# Luciferase-like domain-containing protein: questions on a binder's interface

Target (Luciferase-like domain-containing protein, *Streptomyces*): MPGSTTGALAPVTAEELDERVATYRRLAEGRKEPAELNVLIQMVAVTEDREGAVRPMLPHVPHLSLEQALELPILLTGTLDEIVDQVRRQRERYGFSYLTVLEPYMEAFAPVIAALRGE

Starting binder, the first parent sequence: GDFRFINAVITQEFDEDKNEVKVTVSVTDKDTGKRAKASATIDADDVDEMIIKIKGGKLYVNTASGVTEADLDEDSDDSDIEVTFLHYKLN

Predicted complex (target, then binder):
């Protein structure tokens, strides 16, 4: 799908992602088939210590505060319930058809998949 | 730390006549600027859950039906990129 030219892109703030999705949808207008959108998840951490989980990424995003990094849509951190809620909210907000999860986080993501299927 | 930022864009082009999907995978390692791109044709019934790997100058797409492999596009920086991810369809 040509949606790859303007589709969901890591690693932006939630508001920047809104803008990119809106642009993508406008450019895809008039196509015969709807685009399948994905989001790449850069981290999955089932934890009660979200700050501890996010700190190792901060050197890679030096323009963001810890508070801003905690809110990135590409991070799934928190309790299982919080992560599942975030996936549902992001699905509604951005319209993603797929989640793309890097190998180190696939095992942590398995219970999230189970919870999503149970609904 | 060991944290990597990878940008990945995955697109799918459905071939209705063959019931197949051309899956195109485009990866950029944001730390090095290196890129890899490749495509593989997958049975349309198998695209809801795929394990996608780039390694050794090749793309591998593992589905319920098996593994499909393809060479990277000519403009790829294949020697420096190794990545694996789950590509999972939401309801």
């Amino acid at each position: 799908m040509p949606g790859s030219t303007t589709g969901a892109l890591a690693p932006v703030t939630a508001e920047e992602l809104d803008e990119r999705v809106a642009t993508y949808r406008r450019l895809a207008e008039g196509r015969k088939e709807p685009a399948e959108l994905n989001v790449l998840i850069q981290m999955v951490a089932v934890t009660e210590d979200r700050e501890g989980a996010v700190r190792p990424m901060l050197p890679h995003v030096p323009h963001l505060s810890l508070e801003q990094a905690l809110e990135l849509p590409i991070l799934l951190t928190g309790t299982l319930d919080e992560i599942v809620d975030q996936v549902r909210r992001q699905r509604e907000r951005y319209g993603f058809s797929y989640l793309t999860v890097l190998e180190p986080y696939m095992e942590a993501f398995a219970p999230v998949i189970a919870a999503l299927r149970g609904e | 730390g060991d944290f990597r930022f990878i940008n990945a864009v995955i697109t799918q082009e459905f071939d209705e006549d063959k019931n197949e999907v051309k899956v195109t995978v485009s990866v950029t390692d944001k730390d090095t600027g290196k890129r890899a791109k490749a495509s593989a044709t997958i049975d349309a019934d198998d695209v809801d859950e795929m394990i996608i790997k780039i390694k050794g100058g090749k793309l591998y797409v593992n589905t319920a039906s098996g593994v499909t492999e393809a060479d990277l596009d000519e403009d790829s920086d294949d020697s420096d990129i190794e990545v694996t991810f789950l590509h999972y369809k939401l309801n």

The complexes here are computer models, and the effects on binding are computed from those models, not measured.

## The first strand and the loop before it

Is the V9I variant a stronger binder than the parent sequence? No, it is predicted to bind about as well, so the parent sequence stays. V9 sits on the binder's first strand without a steady target contact, and I9 finds none either. Swapping one greasy side chain for a slightly larger one probably matters little where nothing is touched.

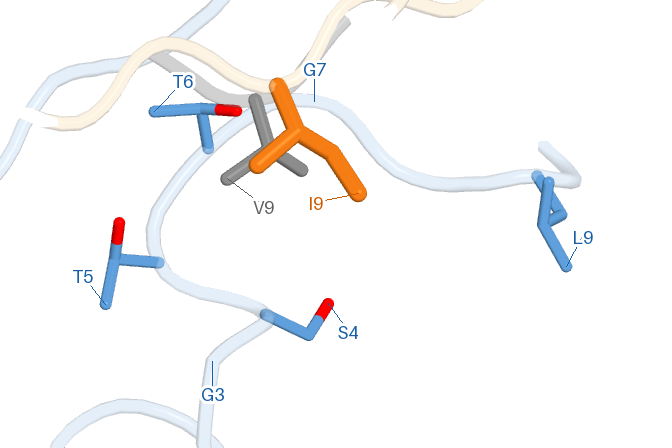
V9I on the binder, with the old side chain gray, the new one orange and target residues, including S4, T5 and G7, blue. Dashes in these pictures mark polar contacts in a single prediction; the text goes by what most predictions agree on, which may be fewer bonds.

Verdict on I6K, V9F, Q12R and K89A, made together? Detrimental, by prediction; the parent sequence is kept. In the loop before strand 1, I6 packs against the target's L40; K6 reaches L102 instead, keeping its backbone hydrogen bond to Q42. F9 only grazes T5 and G7, and R12 holds Q12's contacts with Y98. On strand 7, A89 gives up K89's salt bridge with E36. Losing that charge pair may hurt, but the round cannot separate the four mutations.

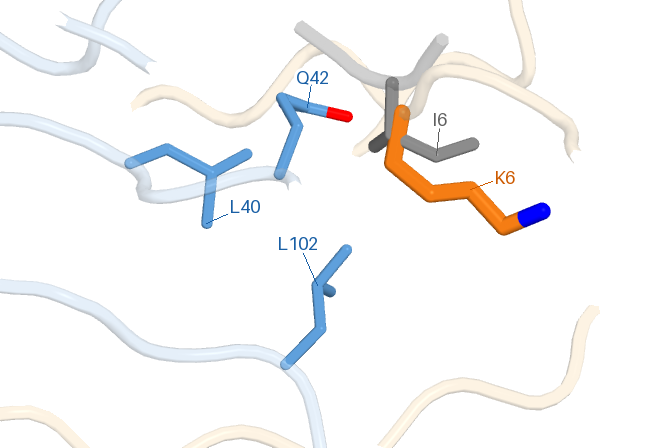
I6K on the binder, with the target's L40, Q42 and L102.

## Strands 4 and 7

Would one anticipate the variant with I51D and L86V to bind the target less well than the parent sequence? Yes, weaker binding is predicted, and neither mutation is carried forward. I51, on strand 4, packs against the target's M106, while D51 has no steady contact. On strand 7, V86 keeps L86's backbone pairing with V101 and its packing on M106 but loses F109. A likely reason is that an acid and a smaller side chain both serve this greasy patch poorly, though their shares are unknown.

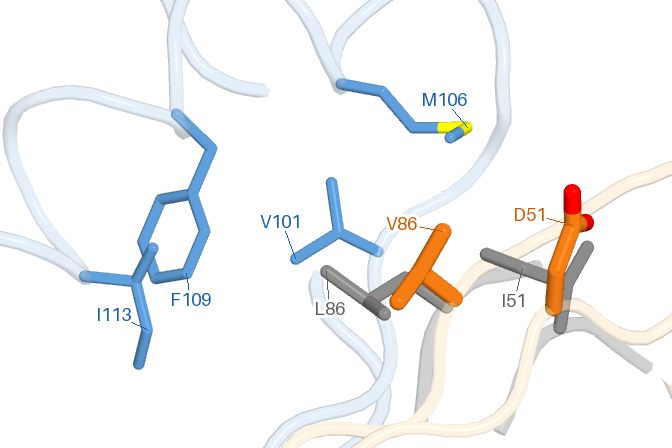
L86V and I51D on the binder, with the target's V101, M106, F109 and I113.

Weaker or stronger: the binder with K30P and L86Q? Stronger, according to the prediction, and it becomes the parent sequence. That is surprising. K30, in a loop, only brushes the target's P11, and P30 touches nothing steadily. Q86 loses L86's pairing with V101 and its packing on M106 and F109. The whole pose shifts, and the contacts do not explain the gain. Nor can it be assigned to either mutation.

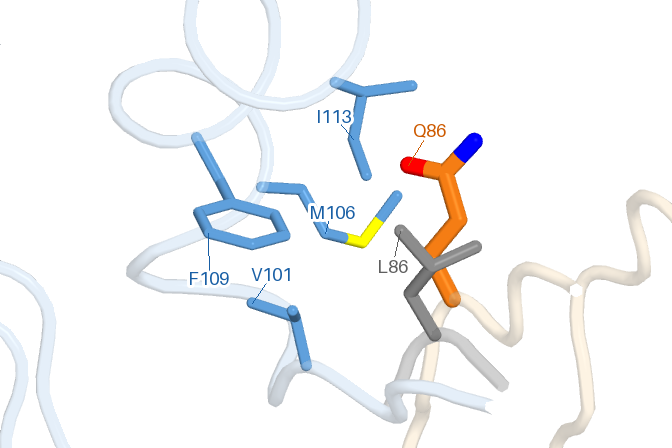
L86Q on the binder, with the target's V101, M106, F109 and I113.

Is the Y88W variant predicted to strengthen or weaken binding to the target? Neither; predicted binding stays about the same, and the parent sequence stands. In this parent, Y88 on strand 7 has no steady target contact. W88 pairs through its backbone with L99 and packs against V101, F109 and I113 as the pose shifts. The added contacts look favorable, yet they bring no predicted gain, and the model does not show why.

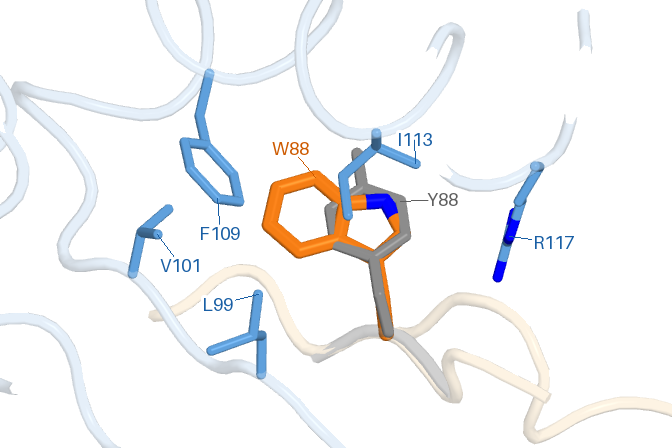
Y88W on the binder, with the target's L99, V101, F109, I113 and R117.

## The loop after strand 7

Is the L90W variant a stronger binder? No, it is predicted to be a far weaker one, so L90 stays. L90 lies just past strand 7, with no steady contact in this parent. W90 packs against the target's V87, R88, R91 and L116, and its backbone bonds to R91 and S97. The pose shifts too. More contacts accompany a much worse prediction, so the contacts do not account for this result.

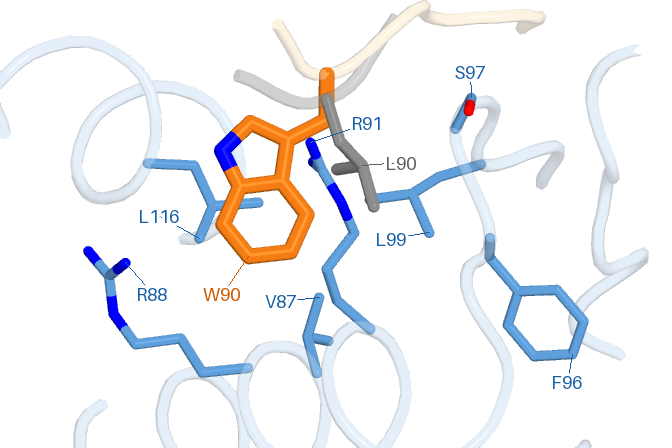
L90W on the binder, with target residues including V87, R88, R91 and L116.

## The first strand again, with its neighbors

Verdict on F5R, I6V, N7D and V9Y together? Strongly detrimental, by prediction, and the parent sequence is unchanged. None of the four original residues has a steady contact in this parent. R5 packs against the target's P11, V6 reaches L102 and bonds to Q42 through its backbone, D7 touches nothing steadily, and Y9 grazes G7 and A8. Trading a greasy ring for a positive charge at position 5 may be costly, but the mutations were never separated.

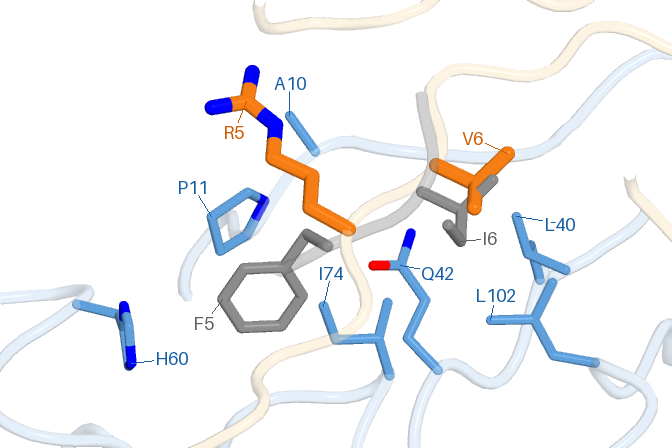
F5R and I6V on the binder, with target residues including P11, L40, Q42 and L102.

Would one anticipate the variant with N7D, V9D, V47T and Q86L to bind less well than the parent sequence? No; better binding is predicted, and all four mutations enter the new parent sequence. L86 regains its backbone pairing with the target's V101 and packs against M106 and F109. The backbone of T47, in a loop, bonds to Y98, while D7 and D9 only brush A8 and S4. A greasy side chain suits M106 and F109 better than Q86, which may help, but credit remains shared among the four.

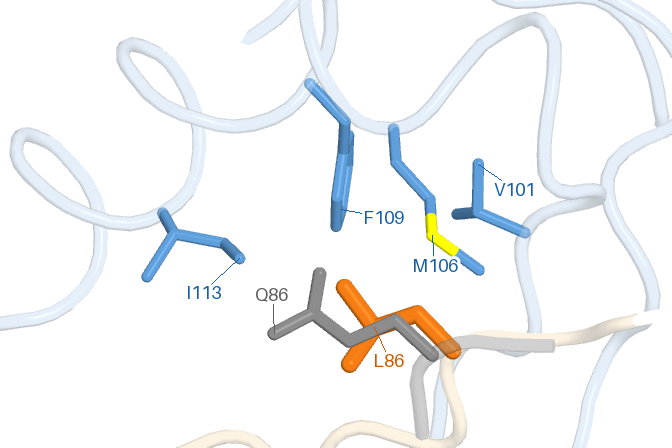
Q86L on the binder, with the target's V101, M106, F109 and I113.

Weaker or stronger: the binder with F3L? Neither, by prediction, so F3 remains. F3, in the loop near the binder's start, packs against the target's Q42, M43, M57 and H60. L3 keeps only the packing on M57, along with the backbone hydrogen bond to H60. Perhaps a greasy side chain on M57 is enough here, with no need for an aromatic ring.

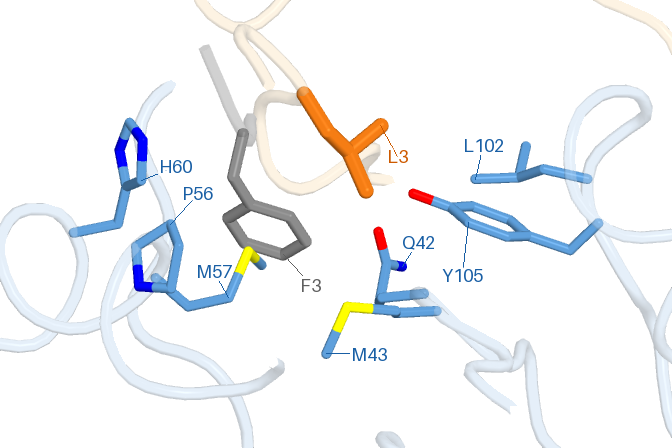
F3L on the binder, with target residues including Q42, M43, M57 and H60.

Is the D7N variant predicted to strengthen or weaken binding to the target? Neither; predicted binding is about the same, and D7 stays. The binder's D7, on strand 1, just brushes the target's A8. N7 packs against G7 and A8, and its side chain hydrogen-bonds to the backbone of A8. The extra bond yields no predicted gain, which suggests that this edge contributes little.

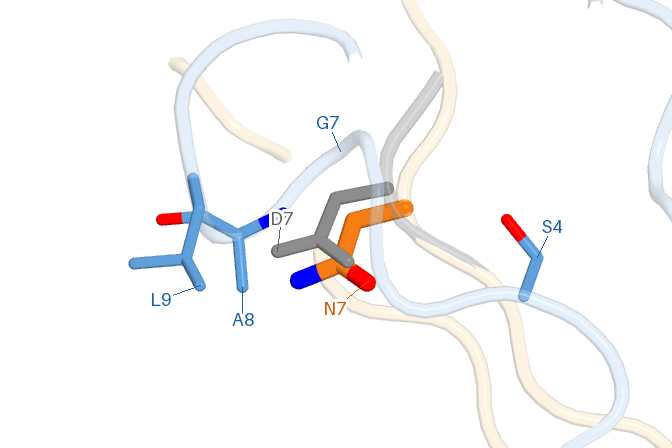
D7N on the binder, with the target's S4, G7, A8 and L9.

## Strand 7 revisited

Is the Y88W variant a stronger binder against this newer parent sequence? Yes, it is predicted to be stronger, and W88 is carried forward. Y88 now pairs with the target's L99, packs against I113 and hydrogen-bonds to R117. W88 keeps the pairing and I113, gives up the bond to R117, and adds F109 and L116. The larger aromatic surface probably suits these greasy neighbors. The same mutation was neutral in the earlier parent, so its value seems to depend on the surrounding interface.

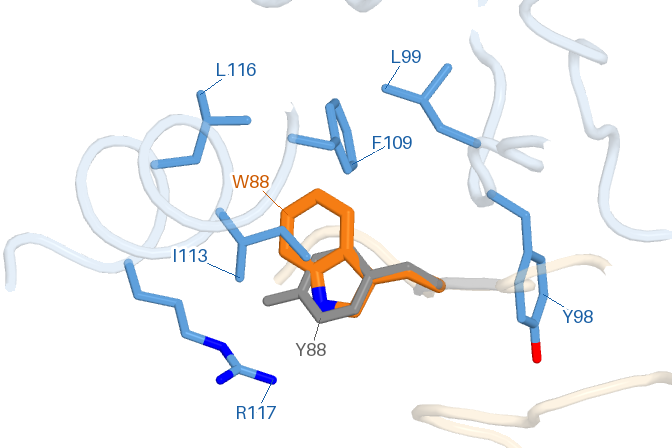
Y88W on the binder, with target residues including L99, F109, I113, L116 and R117.

Verdict on F85L? Neutral, by prediction; F85 is retained. F85, also on strand 7, packs against the target's L40, T100 and L102. L85 loses L40 but holds the other two. Both side chains are greasy, which may be what matters most at this position.

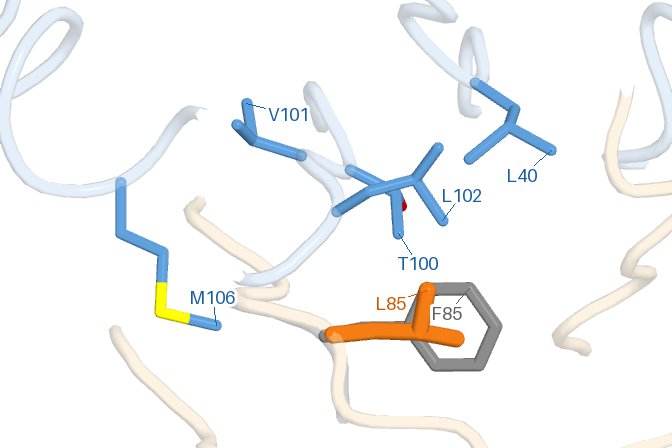
F85L on the binder, with target residues including L40, T100 and L102.

## The binder's first residue and the loop at position 47

Would one anticipate the G1S variant to bind the target less well than the parent sequence? No, comparable binding is predicted, and G1 stays. G1 has no steady target contact, and S1 merely brushes P56. Elsewhere, T11 loses its packing on P2. So small a side chain at the edge probably has little to offer.

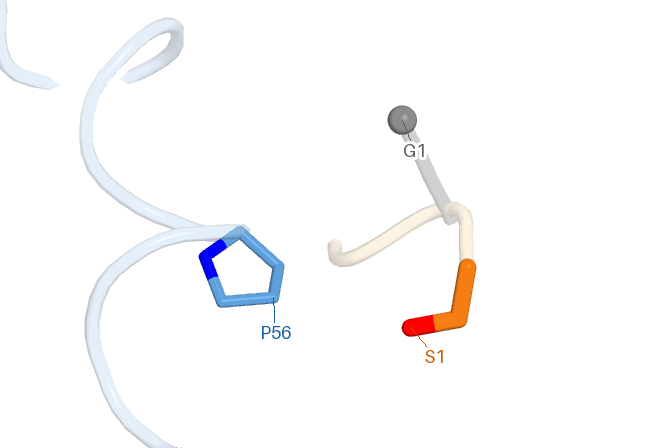
G1S, with the old binder laid onto the new pose and the target's P56 shown.

Weaker or stronger: the binder with T47Y? Weaker, by prediction, so T47 is kept. T47 bonds to the target's Y98 through both its backbone and its side chain. Y47 retains only the backbone bond. The lost side-chain bond is a plausible reason, and the much larger ring may also fit less easily.

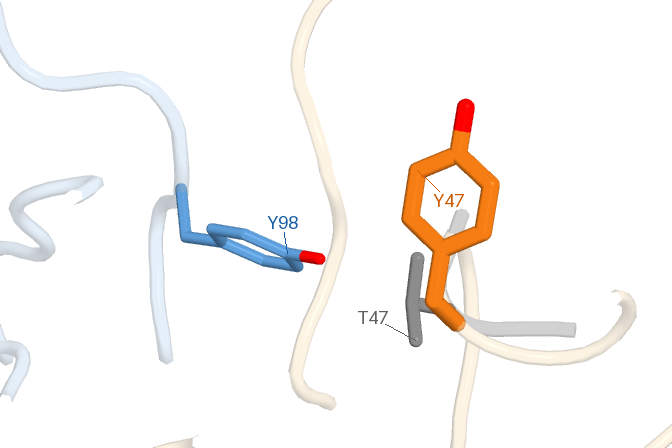
T47Y on the binder, with the target's Y98.

## The loop at positions 3 and 4

Is the F3Y variant predicted to strengthen or weaken binding to the target? Neither; the prediction barely moves, and F3 remains. Y3 still packs against the target's Q42, M57 and H60 and keeps the backbone bond to H60, but it loses M43 and P56. The ring is preserved, and the added hydroxyl appears to bring no advantage.

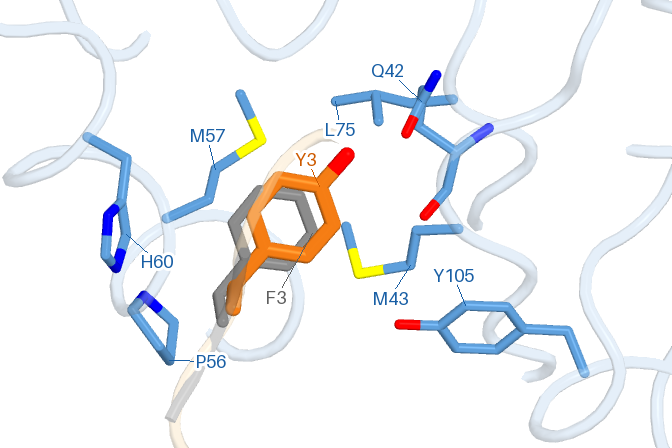
F3Y on the binder, with target residues including Q42, M43, P56, M57 and H60.

Is the variant with F3M and R4M a stronger binder? No, it is predicted to bind about as well, and the parent sequence holds. M3 packs against the target's P56 and M57 but loses Q42, M43 and both contacts with H60. M4 packs against H60, where R4 had only brushed Q42. The new contact may offset some of the losses, though the pair was not split.

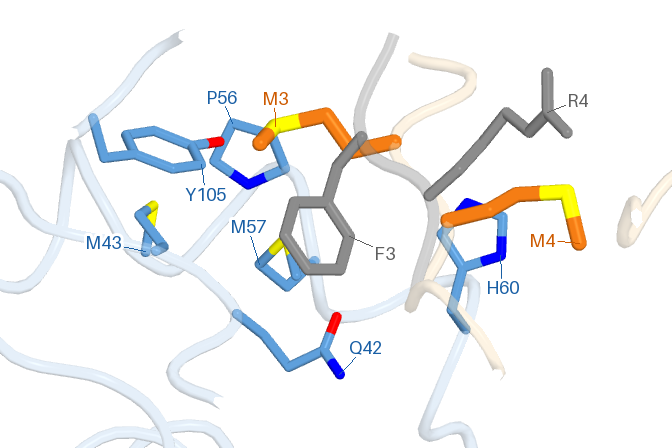
F3M and R4M on the binder, with target residues including Q42, M43, P56, M57 and H60.

## The whole interface

The best design overall is the one that gained W88 on the newer parent. It is predicted to bind far better than the starting binder, from which it differs by N7D, V9D, K30P, V47T and Y88W.

Final binder: GDFRFIDADITQEFDEDKNEVKVTVSVTDPDTGKRAKASATIDADDTDEMIIKIKGGKLYVNTASGVTEADLDEDSDDSDIEVTFLHWKLN

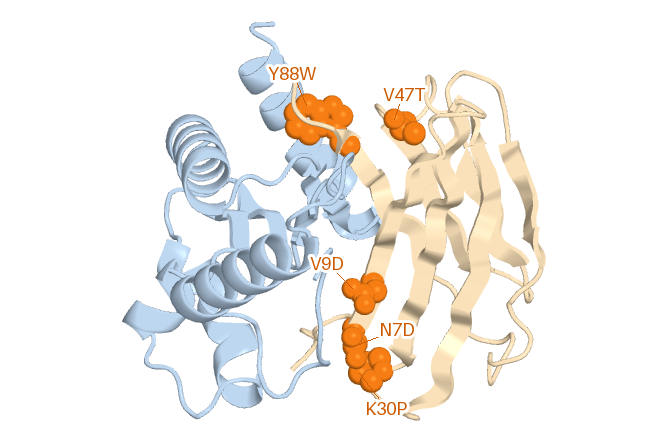
The whole final complex, target pale blue and binder pale orange, with side chains that differ from the start as orange spheres.

## What this target wants from a binder

The predictions favor a greasy strand 7 against the target's helices. W88 is the clearest single gain, though only once L86 was back in place. L86 matches M106, but its evidence is mixed: glutamine there came with one predicted improvement, and leucine's return came with another. Position 85 accepts F or L.

At position 3, F, L and Y are predicted to be about equal, as is M alongside R4M, so a greasy side chain over M57 seems sufficient. Position 47 favors a small T that can bond to Y98, over a bulky Y. Position 7 takes D or N, and position 1 seems indifferent.

Charge pairs are worth keeping where they form: K89 with the target's E36, and E49 with R117. K89's loss was tested only among other mutations, and E49 was never varied. The binder's E16 lies near the target's E33, a like-charge contact that also remains untested.

The predictions advise against W at position 90. They also give reason for caution about D at 51 and R at 5, though each was tried only in company. Above all, added contacts alone do not guarantee a better prediction.